Interviewer: Which surface of the target does the binder cover?

Designer: A patch of strands and adjoining loops on a bacterial PD(D/E)XK endonuclease domain-containing protein. The strands offer aromatic and aliphatic side chains, with charged residues nearby. Nothing here comes from an assay: the structures and all changes in binding are computed.

Interviewer: The target sequence is MLTTETNNRSVSAATGEYLVLGELLKRNVEAYLAHGETQKGWDVVVIDSSGAKRVQVKTIDWPRQLAVNGTLTEGFDYLVVVLLDRENPRSRFFIFSCDELGSFLSAPNESRAGGKRTLTMSRKSMSGHLSVYEDNWKAILQKPPVPPK

The starting design, a 74-residue minibinder, is MRLFRRLPESASPEELLRRYEEYLAEAQRRLRGLPNAGNMSEEEIESIAQTIVFARDPRFIYAGERELRRRRAQ

Computed backbone of the complex, before any changes:
């Protein structure tokens, strides 16, 4: 009973992680999928001339599921939201830097989500204020390094 | 054309551990040389380095986890 629902969520999460890895590798970047015990707060690492970039992947069964839930404020440099749409042959990807997320996240709610925040992927938001983040892979790939100091 | 670049399938557990440690150190040195290295703790550098090494050959996952547990037990 418990295993079927748990396995489906685990498969969906893994699907999103492999899709993101595939999109990055297809764009000719050095990227690796994290192993569970060796990382906290990220699923993929990208390495290029700007440095090592930690990517968290969140996958939703869109539009059946609109909400991305998690801490979403630390432990990574970029978030990629993967929309699995079983009625559409193509998955959709929204790329956010960690710094950008704060303006889109709900306040933390201990009673509602165990202290977690929510990013909502509605049709209106994705066609509106989130639209600039769709397929914004260049945010990860070709950003010049920020000078230290 | 290259088909495979993995260690031989017959590599002993001792050879896998030695190669894991060698490749881990190599990856850590590389990561410490990156422009954003100052933004990463040593724990984070090790975690990323392990990720790189595990992608090289899955047998390193088991060897690396066993070595971490051994070090923590001491």

How do they fit together?

Designer: The binder's second helix lies across target Y32, W42, V45 and I47, and the loop before it covers target S49 to A52. The first and third helices reach target E30 and H35, respectively. Each mutant is compared with the parent, the best design so far, and mutations always refer to the binder.

Interviewer: What does E44W/I52W/E65Q do?

Designer: It scores far below the parent, and no reliable placement on the target emerges. In the parent, binder E44 forms a salt bridge with target R54, and binder I52 rests against target Y32 and I47. Tryptophan cannot keep that bridge and may be too bulky at 52, but the effects cannot be separated from each other or from E65Q.

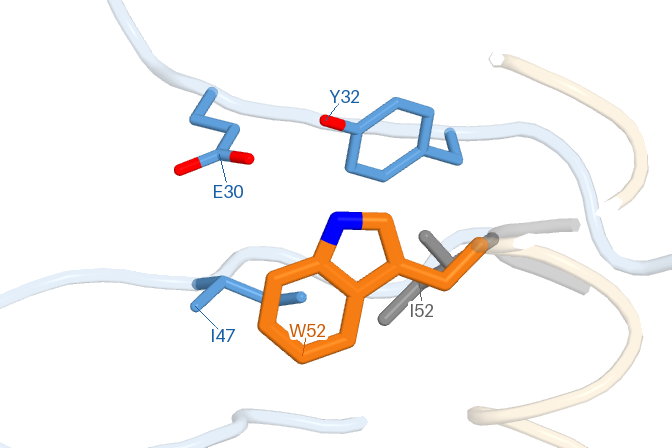
I52W beside target E30, Y32 and I47, with the old side chain gray, the new one orange and target residues blue. Each close-up shows one of several predicted models, with close polar atoms joined by dashes; the description keeps to bonds found in a majority of the models.

Interviewer: And R30S/E44D/R69S?

Designer: It is predicted to bind worse. Binder D44 still pairs with target R54, and position 69 has no lasting contact either way. The clearest loss is at the end of the first helix, where S30 gives up arginine's salt bridge to target E30.

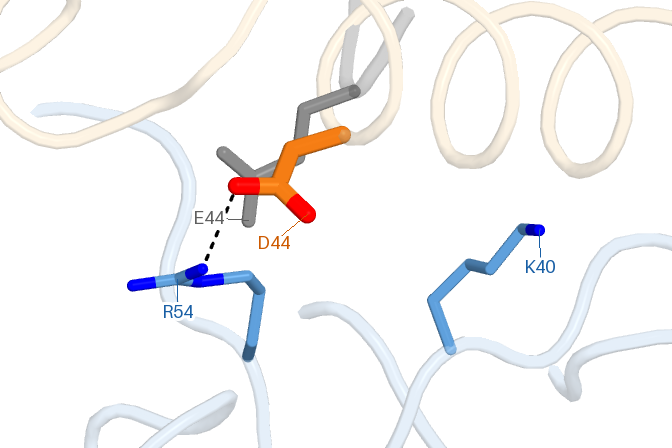
E44D with target K40 and R54.

Interviewer: How does L31M/M40H/E44K fare?

Designer: The modelled interaction gets weaker. Binder M31 reaches target I47, H40 stays against target A52, and other contacts come and go. But K44 places a positive charge beside target R54, turning attraction into repulsion, which plausibly outweighs the gains.

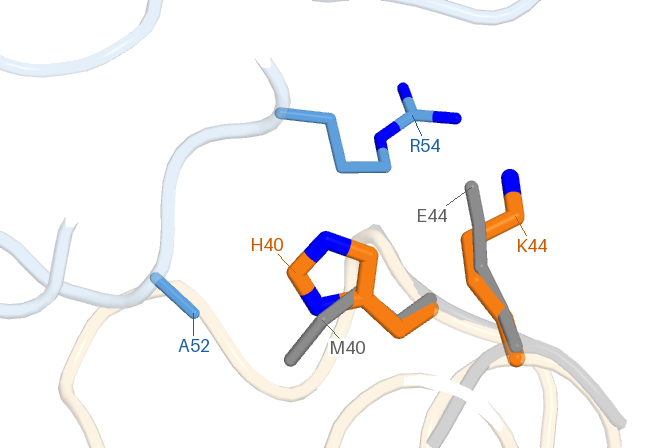
E44K and M40H near target A52 and R54.

Interviewer: What about L31I/M40F/E43D?

Designer: This mutant scores above the parent and replaces it. In the binder's loop, F40 touches target R54 as well as A52, where methionine meets only A52. An aromatic ring offers a broad surface to an arginine side chain, so it is the likeliest contributor. Binder L34 and T51 also gain contacts with target I47 and A34. I31 has no lasting contact and D43 drops the salt bridge to target K40, so that bridge appears dispensable.

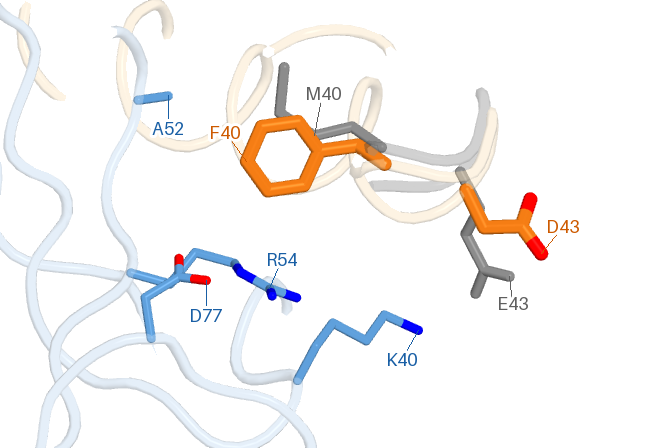
M40F and E43D among target K40, A52, R54 and D77.

Interviewer: With those carried forward, what of Q50M/E65D/L68F?

Designer: Predicted binding is essentially unchanged, so the parent stays. Binder M50 lies against target T38 much as glutamine does. In the third helix, D65 withdraws from target E37, perhaps easing repulsion but also giving up contact, while F68 only grazes target T38.

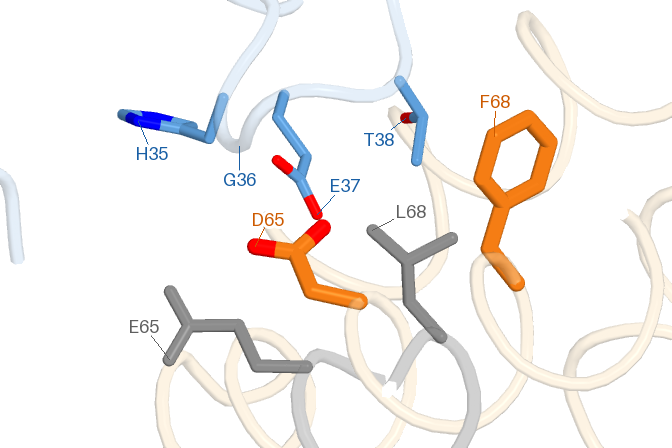
E65D and L68F beside target H35, G36, E37 and T38.

Interviewer: What happens with R30Y/S47T/I48N?

Designer: It is predicted to bind far worse, with no dependable bound structure. In the parent, binder I48 sits against target W42, V45 and R54, a largely nonpolar spot where asparagine would probably lack hydrogen-bond partners. R30Y also removes the charge that pairs with target E30, while binder S47 has only marginal contacts to lose.

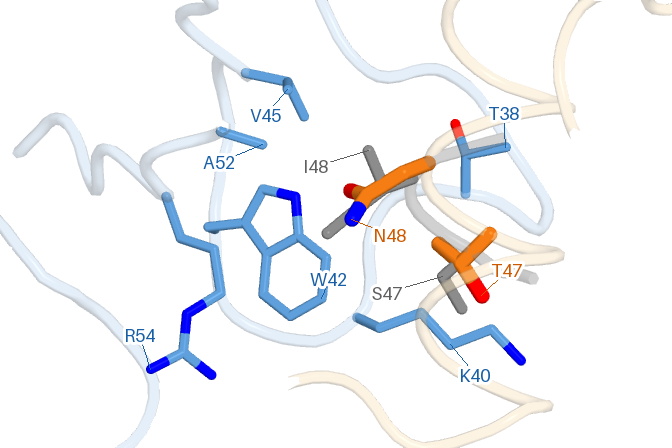
I48N and S47T with target T38, K40, W42, V45, A52 and R54.

Interviewer: And R30K/P35I/Q50I?

Designer: That scores below the parent. Binder K30 keeps the bridge to target E30, I35 still meets target S50, and I50 still meets target T38. Elsewhere, binder T51 and E65 lose touch with target V45 and E37. Replacing proline may loosen the loop, but the contacts give no clear cause.

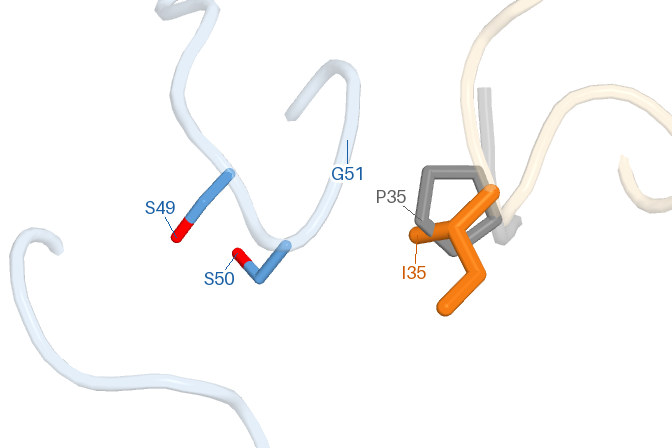
P35I next to target S49, S50 and G51.

Interviewer: Where does I52M/E65R/L68R land?

Designer: The modelled interaction gets stronger, and this becomes the parent. Binder E65 faces target E37 with the same charge, and L68 hardly reaches it; as arginines, both form salt bridges to it. M52 keeps isoleucine's partners, target Y32 and I47. Complementing the acidic loop is the natural explanation, though methionine may contribute too.

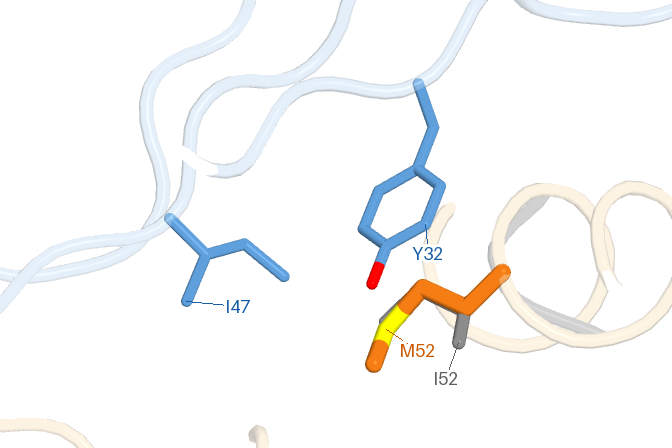
I52M against target Y32 and I47.

Interviewer: Starting from there, what does L16A/I48F/P58L give?

Designer: A large drop in predicted binding. Binder F48 adds target A52 and R54 to its contacts with W42 and V45, yet binder T51, I61 and R65 lose close contact with target W42, H35 and E37. The rigid ring may shift the helices. Positions 16 and 58 have no lasting target contact, but changing them could disturb the binder's own fold.

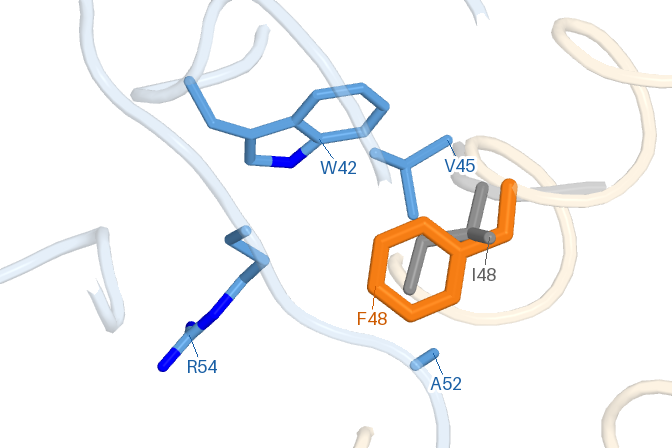
I48F among target W42, V45, A52 and R54.

Interviewer: How about F4H/P35A/R65Y?

Designer: It is predicted to bind worse. Binder Y65 no longer engages target E37, and R68 loses its bridge as well. A35 merely brushes target S49 and S50, which proline covers, and position 4 stays off the interface. Both the loop and the third helix seem to lose grip.

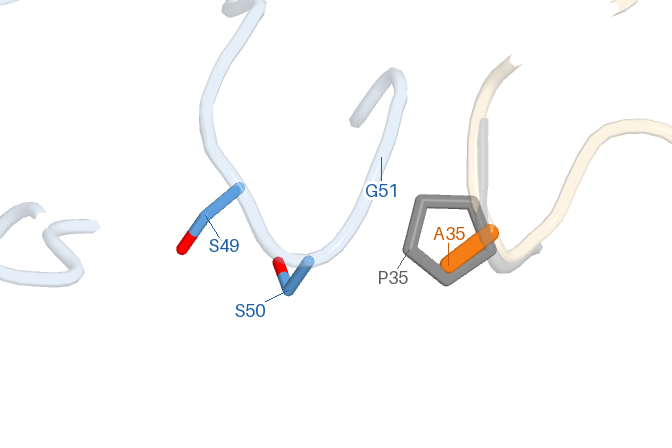
P35A beside target S49, S50 and G51.

Interviewer: And L34M/A55L/R65V?

Designer: This one falls far below the parent in score. Binder V65 gives up the bridge to target E37, but M34 retains target I47, G51 and A52, and L55 still meets target Y32. Leucine may crowd that tyrosine where alanine fits; the contacts alone don't account for so large a drop.

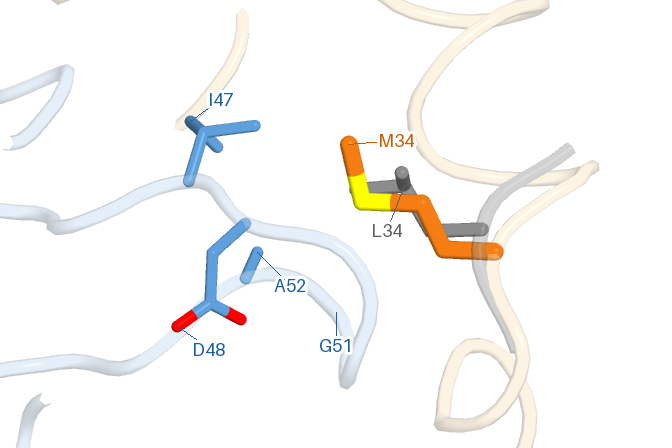
L34M with target I47, D48, G51 and A52.

Interviewer: What comes of L34R/F40V/T51A?

Designer: The modelled interaction gets much weaker. Binder R34 hydrogen-bonds to the backbone of target D48 but abandons I47 and A52. V40 no longer reaches target A52 or R54, and A51 only skims target Y32, A34 and W42. One new hydrogen bond probably cannot repay so much lost nonpolar contact.

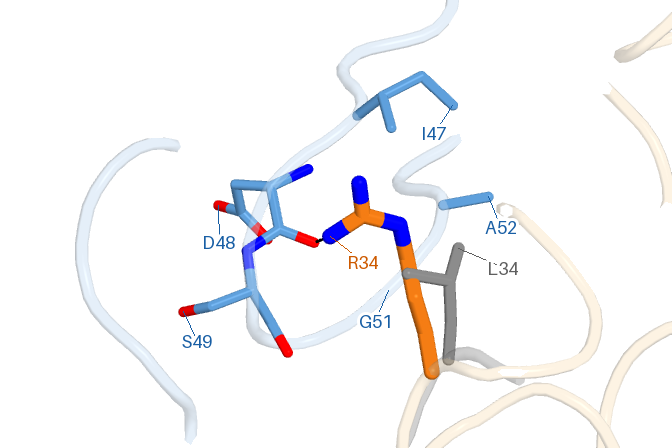
L34R near target I47, D48, S49, G51 and A52.

Interviewer: What about S47G/T51A/F54Y?

Designer: It scores about level with the parent, which is kept. Binder G47 is marginal, like serine, and Y54 keeps target H35 but loses T38. A51 again makes only light contact. Since it is tolerated here, the previous mutant's drop more likely comes from the loop mutations at 34 and 40.

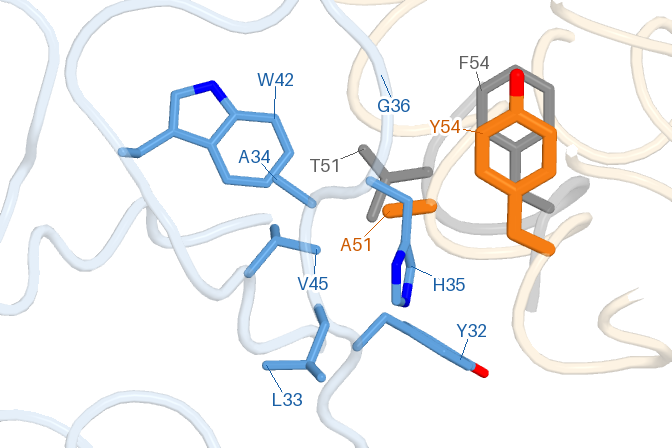
T51A and F54Y with target Y32, L33, A34, H35, G36, W42 and V45.

Interviewer: And N36Y/I48M/F54Q?

Designer: Predicted binding hardly moves, and the parent remains. Binder Y36 trades a hydrogen bond to the backbone of target A52 for contact with target K143 and P144, while Q54 largely lets go of target H35 and T38. M48 reaches the same four target residues as phenylalanine without a large drop, perhaps because it can flex. Gains and losses may also cancel.

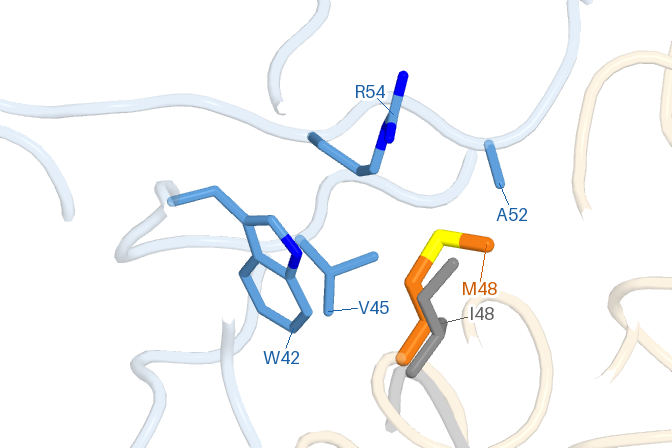
I48M among target W42, V45, A52 and R54.

Interviewer: How does M52Q/F54H/R68V compare?

Designer: It scores below the parent. Binder Q52 keeps target Y32 but loses I47, a poor partner for a polar amide. V68 forfeits a bridge to target E37, and H54 only grazes target H35 and T38. With similar losses at 54 tolerated in the previous mutant, positions 52 and 68 are the likelier causes.

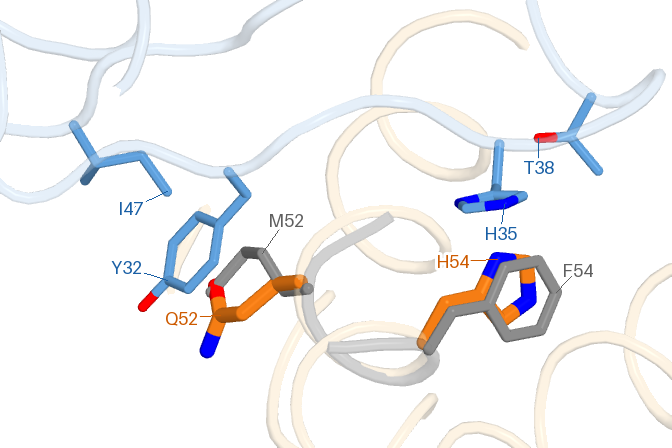
M52Q and F54H beside target Y32, H35, T38 and I47.

Interviewer: What does F40M/R65E/R68L do?

Designer: It is predicted to bind worse. These mutations restore three starting residues: binder M40 touches target A52 but not R54, and E65 and L68 make no lasting contact with target E37. That supports the value of the ring and the arginines as a group, without dividing the credit.

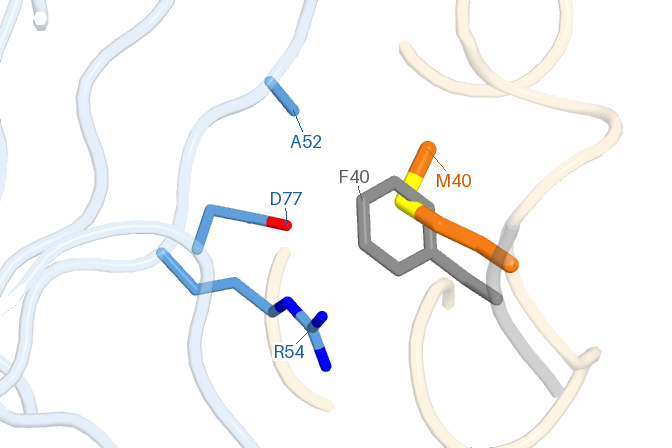
F40M near target A52, R54 and D77.

Interviewer: So which design is best overall?

Designer: The one combining L31I/M40F/E43D with I52M/E65R/L68R. It scores above the starting design, and its interface is predicted with confidence.

Its sequence is MRLFRRLPESASPEELLRRYEEYLAEAQRRIRGLPNAGNFSEDEIESIAQTMVFARDPRFIYAGRRERRRRRAQ

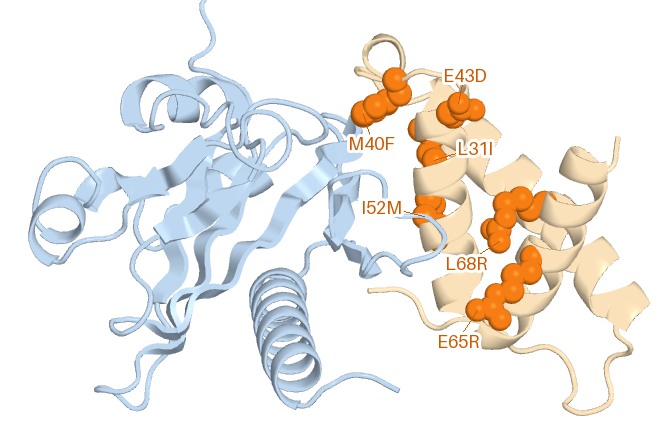
The whole final complex, with the target pale blue, the binder pale orange and side chains that differ from the start as orange spheres.

Interviewer: What does this target want from a binder?

Designer: The predictions favor a nonpolar center with matched charges around it, though every mutant changes several residues, so individual preferences are inferences. On the binder's second helix, that means isoleucine or methionine at 48, over target W42 and V45, and at 52, over target Y32 and I47, with a small alanine at 55. In the loop, they favor L34 against target I47 and A52, P35 against target S49 and S50, and an aromatic at 40 reaching target R54. At the edges, they favor binder R30 opposite target E30, an acid at 44 opposite target R54, and arginines at 65 and 68 opposite target E37. Binder positions 47, 50, 51 and 54 look more forgiving.

The predictions argue against polar or bulky aromatic side chains at 48 and 52, a charge at 34, a small residue at 40, and like charges facing target R54 or E37.